Binder mutations in a 68-residue minibinder against a methylated-DNA–protein-cysteine S-methyltransferase

Target: methylated-DNA–[protein]-cysteine S-methyltransferase from Chromatiaceae (possibly one domain of it).

Target sequence: MPQTLIETPIGSIAIHWVGETLTGVDLDPPTASADAGSETMPSAIRQQLTAYFEQTSAGFDLPVELVGTDFQQRVWAELRRIPSGETRTYGEIARQLGSAPRAVGQACRANPCPIVVPCHRVVAVNGLGGFSGDTSGRKLDVKRWLLAHEARKPRPRSEQAIESDPLPEHPRGLFHDAV

Starting binder sequence: QSLSEMFKEIGKMLEEFDIEFDDDYREIQYVFRLILFEPKPSKKLKRKFRKRYRSLLKKLREKIRERQ

Folding the sequences together gives this model.
């Protein structure tokens, strides 16, 4: 299946689609990207991803097709209801679904479309919890970046006088000593 | 057994036995997605799915035995 690589503040990510429907986001695409496919990414997907990275409050209104179990589908649907700038705990989602926090965490780990399906917005009571990825902790750095990015209030066009302090430029300060 | 039934079986085993959804699961999920969205999926792609399914099923059965 063809993919499109896009450059973002969190690195190069791969976008997968069929027709107008988003089917996957890969946060760690292969470095052999010269054969990224010949199809043009749908403009709605491109525009909304661009708006997300340039404006922290833009929601996603995209058709998605998420391949998973019935329970995974229920979890991912609840994730999409979490607004940018907000978080939920694994326990809160689990209670809403009649399940357990670990089961919710596993469904988050299986998320085929991170960012657009915002599994990074689900956190542990005592900290970030996990994030989809390898055991190196790089995915946790991405989770921190996404949350920090989303905590920045967007500036309404008519309300510039209430703009809060600017978001830190890429959260290198938060992760500087971790590398 | 259909490819859809095979894929759902893997997911249900992971859920039922509380086994981590790892890179092997993500790969079979990706391959199954390719099959679903190809108008005429190749024999090679279907063989790739079945090979990954058998390998992952064996791995999961071993993990389940270890917990007993």
């Amino acid at each position: 299946m063809p993919q499109t690589l896009i450059e973002t503040p969190i690195g190069s990510i791969a976008i997968h689609w069929v027709g107008e429907t988003l089917t996957g986001v890969d946060l760690d695409p292969p470095t052999a990207s010269a054969d990224a496919g010949s199809e043009t990414m749908p403009s709605a997907i491109r525009q909304q991803l661009t708006a997300y990275f340039e404006q922290t409050s833009a929601g996603f209104d995209l058709p998605v097709e998420l391949v998973g179990t019935d329970f995974q589908q229920r979890v991912w649907a609840e994730l999409r209801r979490i607004p940018s700038g907000e978080t939920r705990t694994y326990g809160e989602i689990a209670r809403q679904l009649g399940s357990a926090p670990r089961a919710v965490g596993q469904a988050c780990r299986a998320n085929p479309c991170p960012i657009v399906v915002p599994c990074h917005r689900v956190v542990a009571v005592n900290g970030l919890g996990g994030f989809s990825g390898d055991t190196s902790g790089r995915k946790l750095d991405v989770k921190r970046w996404l949350l920090a990015h989303e905590a920045r209030k967007p500036r309404p066009r008519s309300e510039q006088a209430i703009e809060s302090d600017p978001l830190p430029e890429h959260p290198r300060g938060l992760f500087h000593d971790a590398v | 057994q259909s490819l859809s039934e095979m894929f759902k079986e893997i997911g249900k085993m992971l859920e039922e036995f509380d086994i981590e959804f790892d890179d092997d699961y993500r790969e079979i999920q990706y391959v199954f997605r390719l099959i679903l969205f190809e108008p005429k999926p190749s024999k090679k792609l279907k063989r790739k799915f079945r090979k990954r399914y058998r390998s992952l099923l064996k791995k999961l059965r071993e993990k389940i035995r270890e917990r007993q």

All structures and binding changes below are computed by a model; none has been measured.

1. The first trial combines p.Glu15Gln + p.Tyr25Asn + p.Arg26His + p.Phe37His in the starting binder. Glu15, on helix 1, hydrogen-bonds to target Thr69 and lies against target Thr69 and Phe71. The other three sit on helix 2: Tyr25 hydrogen-bonds to target Gln72, the Arg26 side chain hydrogen-bonds to the backbone of target Arg109, and Phe37 rests against target Met1, Val18, Thr23 and Glu65. The variant's predicted grip on the target is far looser than before, and the starting binder remains the best design so far. The model finds no placement it trusts, so no new contacts can be read. One likely factor is the more polar histidine at position 37, where the phenylalanine has largely nonpolar surroundings, but the four mutations are not separated.

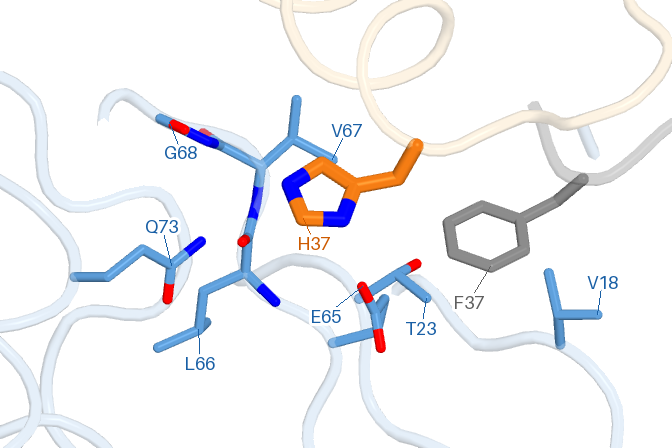
Close-up of p.Phe37His laid onto the earlier design's pose, with target Val18, Thr23, Glu65 and Val67 among the residues drawn; the old side chain is gray, the new one orange and the target blue. Dashes in these pictures mark polar contacts in a single prediction; a bond that most other predictions lack is treated as absent in the text.

2. This trial makes p.Asp18Val + p.Phe21Thr + p.Tyr25Glu + p.Phe37Tyr. In the loop after helix 1, Asp18 forms a salt bridge with target Arg102, while Phe21 touches target Gln106 and Ala110 and hydrogen-bonds through its backbone to Gln106 and Arg109. Tyr25 and Phe37 have the contacts described in trial 1. p.Asp18Val + p.Phe21Thr + p.Tyr25Glu + p.Phe37Tyr: predicted binding deteriorates sharply versus the best design so far, which is kept. The variant has no reliable modelled pose. Valine cannot pair with the charge of target Arg102, a probable contributor, though the shares of the four mutations remain unknown.

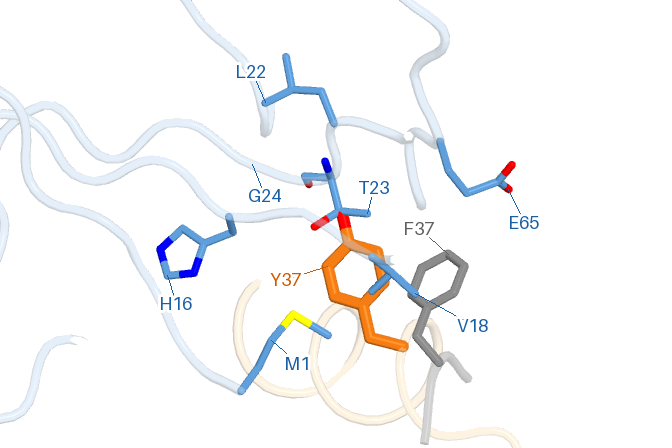
Close-up of p.Phe37Tyr laid onto the earlier design's pose, with target Met1, Val18, Thr23 and Glu65 among the residues drawn.

3. The mutations are p.Glu15Leu + p.Arg26Leu. Both old residues are polar contacts: Glu15 with the side chain of target Thr69, and Arg26 with the backbone of target Arg109. Next to the best design so far, the double variant is predicted to bind the target far worse, and neither mutation is carried forward. Again the model cannot place the binder with confidence. Leucine has no polar side-chain group, so both hydrogen bonds would be lost; this probably matters, but the pair does not show which loss costs more.

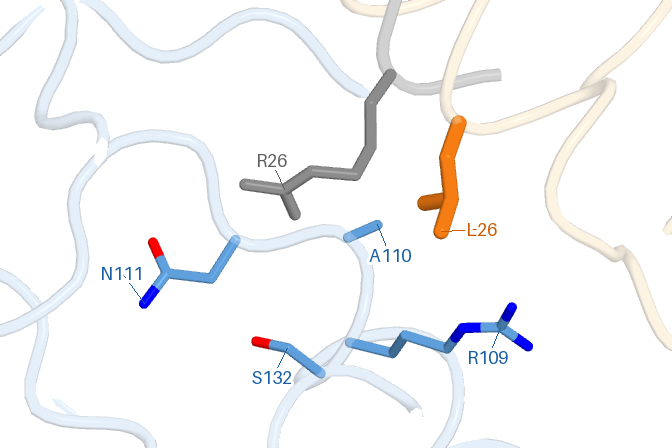
Close-up of p.Arg26Leu, with target Arg109, Ala110, Asn111 and Ser132 drawn.

4. Four mutations are made: p.Lys8Gln + p.Glu20Asp + p.Asp22Ile + p.Arg26Lys. Lys8 (helix 1) and Asp22 (start of helix 2) have no lasting target contact. Glu20, in the loop, forms a salt bridge with target Arg109, and the Arg26 side chain bonds to that residue's backbone. For this binder, the combination is predicted to help binding, and all four mutations are carried forward. Ile22 now rests against target Arg109 and Ala110, and Lys26 keeps the hydrogen bond to the Arg109 backbone. Gln8 makes slight contact with target Gly68, Thr69 and Asp70, whereas Asp20 retains only a faint touch on Arg109. Elsewhere, Phe7 gains Gly68, Tyr25 gains packing on Gln72 and Leu36 gains Val67, while Phe21 loses Ala110. The nonpolar contact between Ile22 and Ala110 is a plausible source of the gain, though not an isolated one.

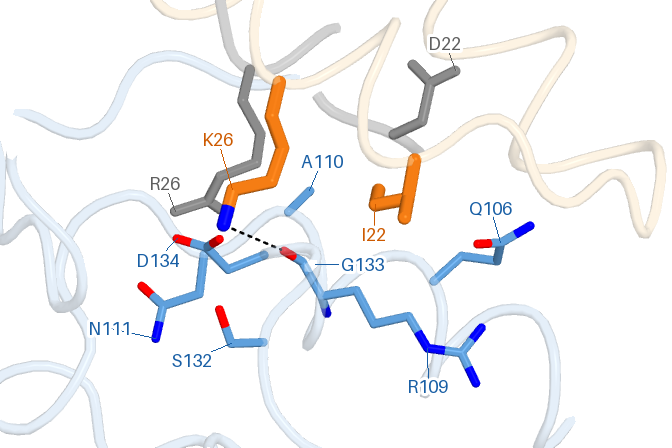
Close-up of p.Arg26Lys and p.Asp22Ile, with target Gln106, Arg109, Ala110 and Asn111 among the residues drawn.

5. Here p.Ile22Asp + p.Tyr25Phe are tested on helix 2. Ile22 lies against target Arg109 and Ala110; Tyr25 hydrogen-bonds to target Gln72 and also packs against Gln72 and Ala110. The p.Ile22Asp + p.Tyr25Phe variant — drop; it is predicted to bind the target far worse. The best design so far keeps Ile22 and Tyr25. No dependable pose emerges. Aspartate gives up the nonpolar side chain beside Ala110, and phenylalanine keeps the aromatic ring but lacks the hydroxyl needed for a hydrogen bond. Either change may contribute.

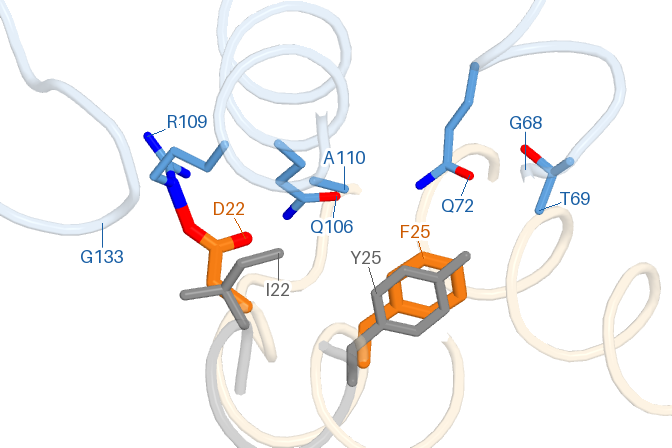
Close-up of p.Tyr25Phe and p.Ile22Asp, with target Gln72, Gln106, Arg109 and Ala110 among the residues drawn.

6. This trial joins p.Phe7Met + p.Asp18Glu + p.Asp23Phe + p.Lys26Tyr. Phe7, on helix 1, covers target Val67 and Gly68; Asp18 holds its salt bridge with target Arg102; Asp23, on helix 2, has no lasting contact; and Lys26 bonds to the backbone of target Arg109. The variant's predicted grip on the target is much looser than before, so the best design so far is unchanged. The model offers no trustworthy placement. Tyrosine lacks the positive charge shared by arginine and lysine at position 26, which may be part of the problem, but the trial cannot separate four mutations.

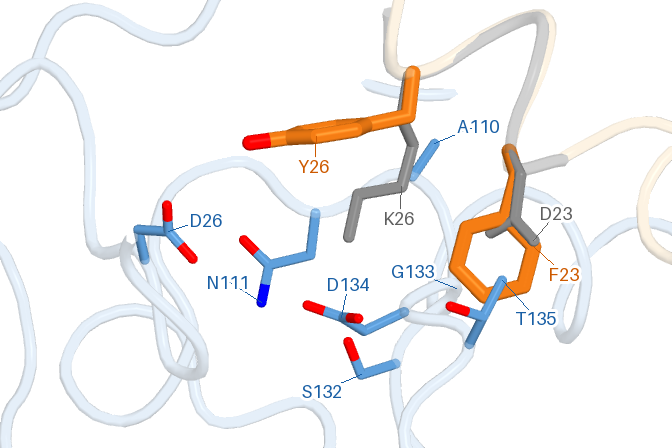
Close-up of p.Lys26Tyr and p.Asp23Phe laid onto the earlier design's pose, with target Ala110, Asn111, Ser132 and Asp134 among the residues drawn.

7. The mutations are p.Arg33Met + p.Arg61Glu. Arg33, on helix 2, lies against target Met1 and Val67 in the best design so far; Arg61, on helix 3, has no lasting target contact. p.Arg33Met + p.Arg61Glu: predicted binding improves over the best design so far, and both mutations are carried forward. Met33 touches Met1 and Val67 and adds Thr23, while Glu61 remains away from the target. The likely reason is that an uncharged, nonpolar side chain suits Met1 and Val67 better than arginine does, although a contribution from Glu61 cannot be excluded.

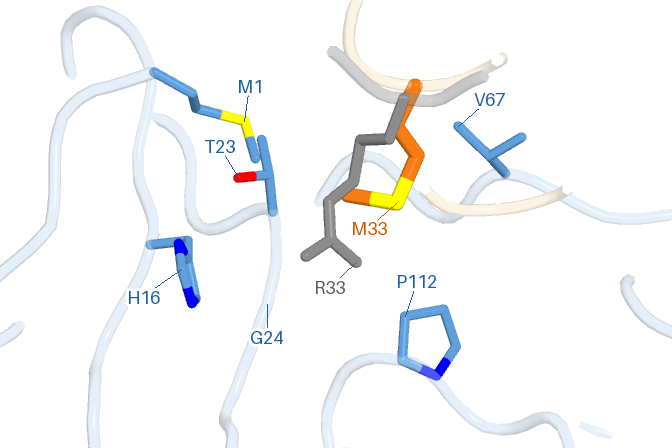
Close-up of p.Arg33Met, with target Met1, Thr23, Val67 and Pro112 among the residues drawn.

8. This trial makes p.Gln8Asn + p.Ile22Asp. Gln8, on helix 1, rests on target Thr69, and Ile22 on target Arg109 and Ala110. Next to the best design so far, the variant is predicted to bind the target far worse, and Gln8 and Ile22 stay. Its pose is too uncertain to interpret. As in trial 5, aspartate at position 22 accompanies a large predicted loss, this time with a different partner. That repetition fits a need for a nonpolar residue beside Ala110, without ruling out harm from the shorter Asn8.

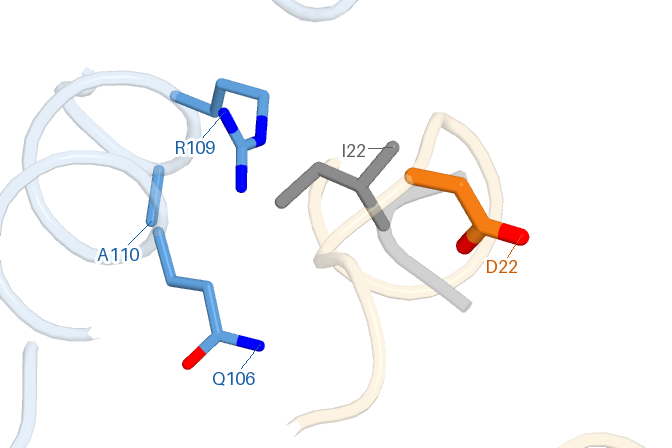
Close-up of p.Ile22Asp, with target Gln106, Arg109 and Ala110 drawn.

9. Four mutations are combined: p.Gln8Lys + p.Tyr25Leu + p.Tyr30His + p.Phe32Met. Gln8 contacts target Thr69. On helix 2, Tyr25 bonds to and packs against target Gln72 while also covering Ala110, Tyr30 only grazes target Met1, and Phe32 sits on target Val67. For this binder, the combination is predicted to hinder binding severely, and the best design so far stands. The model cannot settle on a pose. Leucine at position 25 offers neither an aromatic ring nor a hydrogen bond, a reasonable partial explanation, but the individual effects are hidden.

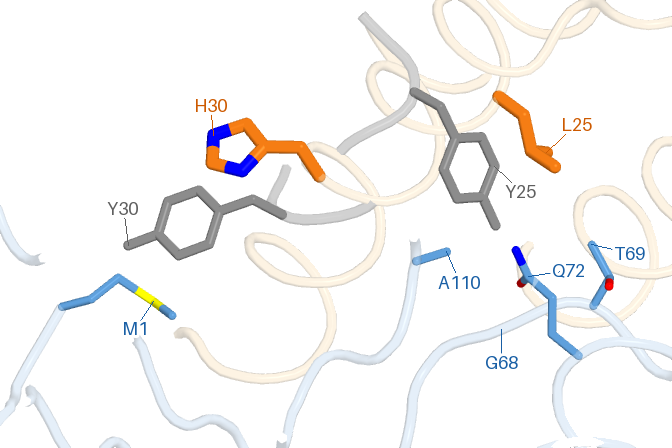
Close-up of p.Tyr25Leu and p.Tyr30His, with target Met1, Thr69, Gln72 and Ala110 among the residues drawn.

10. The pair is p.Asp18Gln + p.Gln29Tyr. Asp18 forms the loop's salt bridge with target Arg102. Gln29, on helix 2, uses its side chain to hydrogen-bond to the backbones of target Val67 and Ala110. The p.Asp18Gln + p.Gln29Tyr variant — drop; it is predicted to bind the target worse. Neither mutation is kept. This time the pose is readable: Gln18 still contacts and hydrogen-bonds to Arg102, but without a salt bridge, and Tyr29 bonds to the backbone of Thr23 while touching Val67 and Pro112. Phe7 loses Gly68, Tyr25 loses packing on Gln72, and Leu36 loses Val67. The missing negative charge opposite Arg102 probably contributes, as may the loss of Gln29's two hydrogen bonds.

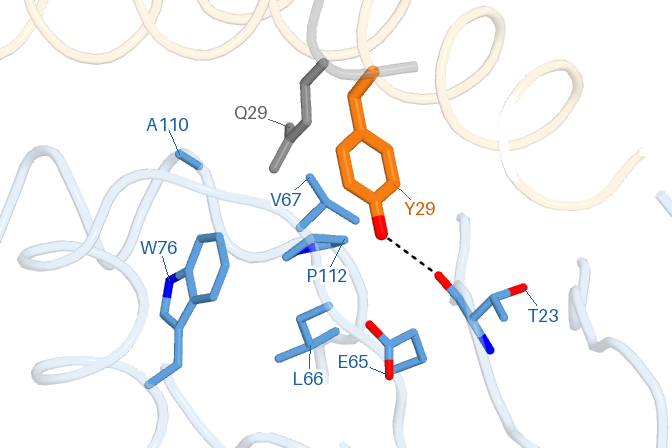
Close-up of p.Gln29Tyr, with target Thr23, Val67, Ala110 and Pro112 among the residues drawn.

11. Two aromatic residues change in p.Phe7Ile + p.Tyr25His. Phe7 covers target Val67 and Gly68; Tyr25 contacts target Gln72 and Ala110 and hydrogen-bonds to Gln72. The variant's predicted grip on the target is far looser than before, so both aromatics remain. No confident placement is available for comparison. Isoleucine is nonpolar but lacks the flat ring of phenylalanine, while histidine is smaller and more polar than tyrosine. Both features may hurt; the pair does not divide the loss.

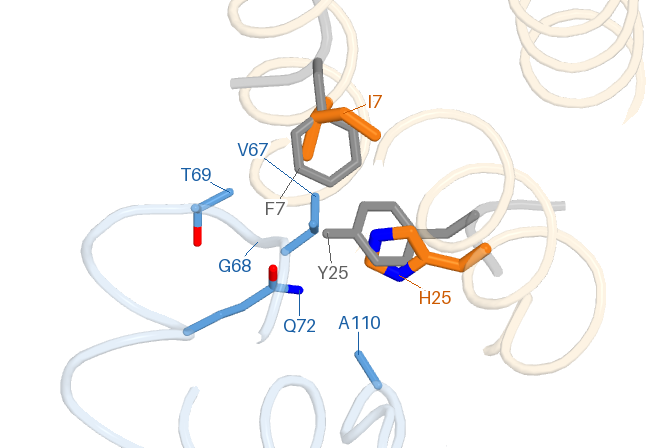
Close-up of p.Phe7Ile and p.Tyr25His, with target Val67, Gly68, Gln72 and Ala110 among the residues drawn.

12. On helix 1, the mutations are p.Lys12Asp + p.Glu15Thr. Lys12 has only marginal contact with target Thr69. Glu15 hydrogen-bonds to Thr69 and lies against target Phe71. p.Lys12Asp + p.Glu15Thr: predicted binding improves over the best design so far, and both mutations are carried forward. Asp12 still just reaches Thr69. Thr15 gives up the hydrogen bond but touches Phe71 and Ala103. A short, uncharged side chain may fit better against these two residues, though the part played by Asp12 is unresolved.

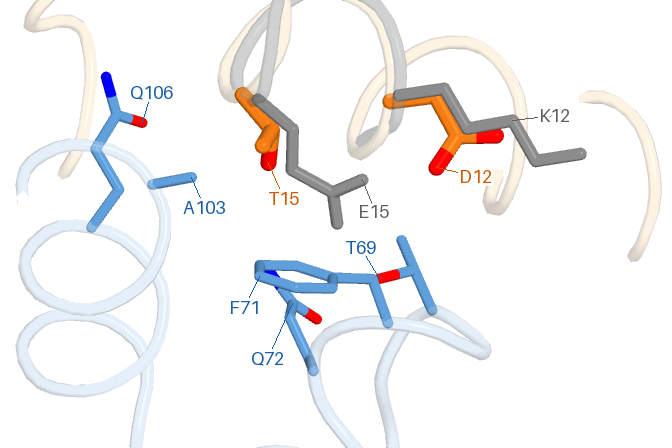
Close-up of p.Glu15Thr and p.Lys12Asp, with target Thr69, Phe71, Ala103 and Gln106 among the residues drawn.

13. This trial tests p.Val31Ala + p.Arg67Gln. Val31 is on helix 2 and Arg67 on helix 3; neither has a lasting target contact. Next to the best design so far, the variant is predicted to bind the target about equally well. The mutations are not carried forward. Ala31 and Gln67 also stay clear of the target, which is consistent with the absence of a clear predicted effect.

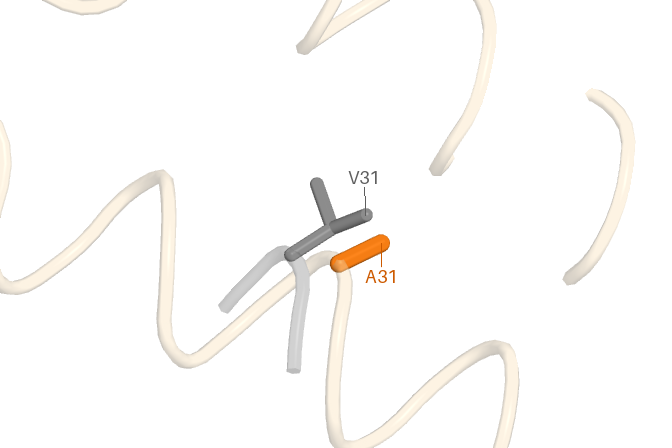
Close-up of p.Val31Ala, with no target residue close enough to be drawn.

14. Four mutations are made together: p.Leu36Val + p.Glu38Ser + p.Lys51Arg + p.Leu60Val. Leu36, on helix 2, touches target Val67. Glu38, in the following loop, and Lys51 and Leu60, on helix 3, make no lasting target contact. For this binder, the combination is predicted to help binding, and all four mutations are carried forward. Val36 loses the contact with Val67, and the other new residues gain none. The listed contacts therefore do not explain the improvement.

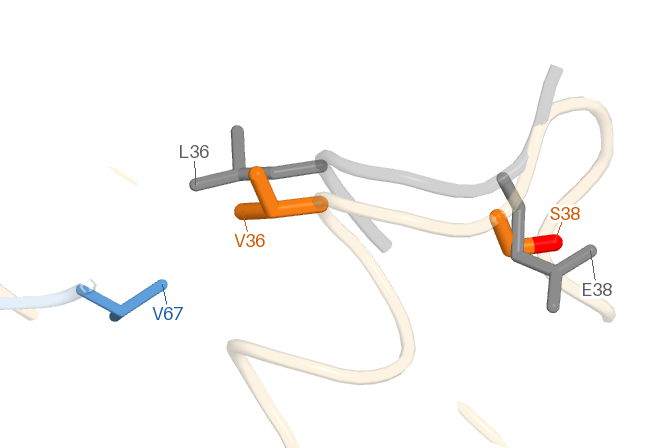
Close-up of p.Leu36Val and p.Glu38Ser, with target Val67 drawn.

15. The mutations p.Phe7Ile + p.Leu14Tyr both fall on helix 1. Phe7 covers target Val67 and Gly68, and Leu14 hydrogen-bonds through its backbone to target Gln106. The p.Phe7Ile + p.Leu14Tyr variant — drop; it is predicted to bind the target far worse. Phe7 and Leu14 are retained. Ile7 still touches Val67 and Gly68, and Tyr14 keeps the backbone bond while adding side-chain contact with Gln106. Gln29 gains contact with Val67 and Met33 with Thr23, but Ile19 loses its backbone hydrogen bond to Gln106, and Phe37 loses Met1 and Val67. These losses point the same way as the prediction but do not clearly account for its size.

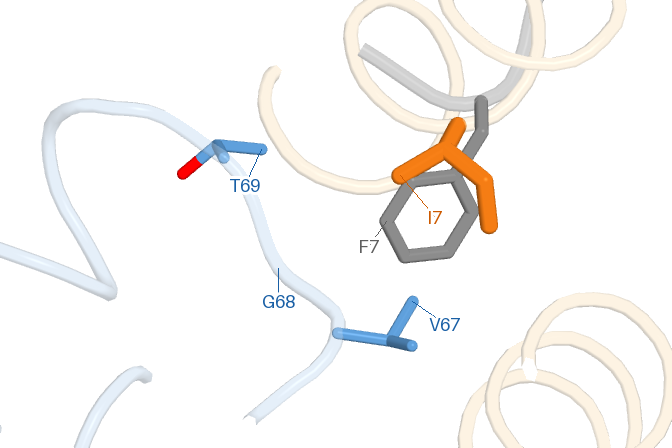
Close-up of p.Phe7Ile, with target Val67, Gly68 and Thr69 drawn.

16. On helix 2, p.Lys26Asp + p.Gln29Phe are combined. The Lys26 side chain hydrogen-bonds to the backbone of target Arg109 and touches Ala110; the Gln29 side chain hydrogen-bonds to the backbones of target Val67 and Ala110. The variant's predicted grip on the target is far looser than before, and neither mutation is kept. Its modelled position is unreliable. Aspartate reverses the charge at position 26, and phenylalanine cannot make side-chain hydrogen bonds at position 29, so both changes are plausible contributors.

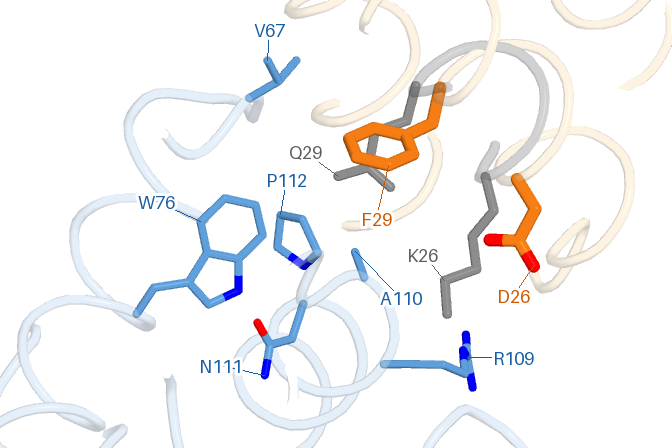
Close-up of p.Gln29Phe and p.Lys26Asp, with target Val67, Arg109, Ala110 and Pro112 among the residues drawn.

The best design overall is the variant from trial 14, which is predicted to bind far better than the starting binder.

Final binder sequence: QSLSEMFQEIGDMLTEFDIDFIDDYKEIQYVFMLIVFSPKPSKKLKRKFRRRYRSLLKKVEEKIRERQ

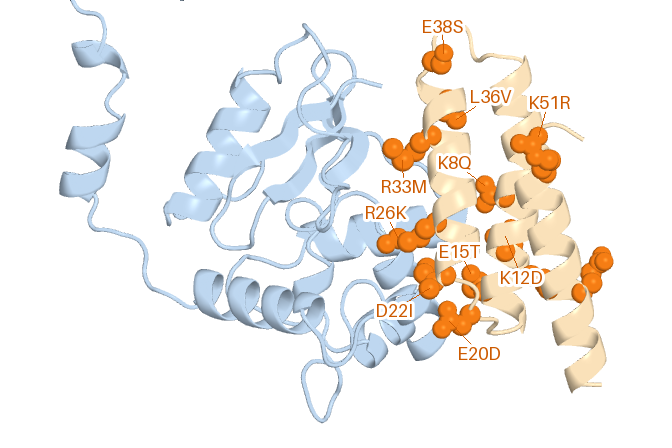
The whole final complex, with the target pale blue, the binder pale orange and the side chains that differ from the start shown as orange spheres.

What this target wants from a binder, according to the predictions, is a nonpolar surface edged by a few well-placed polar groups. Around target Met1, Val18, Thr23 and Val67, they favor phenylalanine at binder positions 7, 32 and 37, with methionine at 33. Replacing Phe7 with methionine or isoleucine, or Phe37 with histidine or tyrosine, always accompanies a large predicted loss, though always alongside other mutations. Beside target Ala110, isoleucine at 22 is favored over aspartate.

The polar positions are more specific. Tyr25 combines an aromatic ring with a hydrogen bond to target Gln72, and none of its five tested replacements is in a successful variant. Position 26 favors a long, positively charged side chain: lysine appears in an improved design, whereas histidine, leucine, tyrosine and aspartate appear only in losing ones. Asp18 suits target Arg102; valine, glutamate and glutamine all coincide with losses, so charge alone may not be enough. Gln29 is favored over tyrosine or phenylalanine, and threonine at 15 over glutamate.

The predictions therefore advise against removing the aromatics, placing aspartate at 22 or 26, or giving up the polar groups at 18, 25 and 29. Because every trial combines mutations, these remain preferences rather than proven single-residue effects. Residues away from the interface can matter too, as trial 14 suggests, but the contacts do not show how.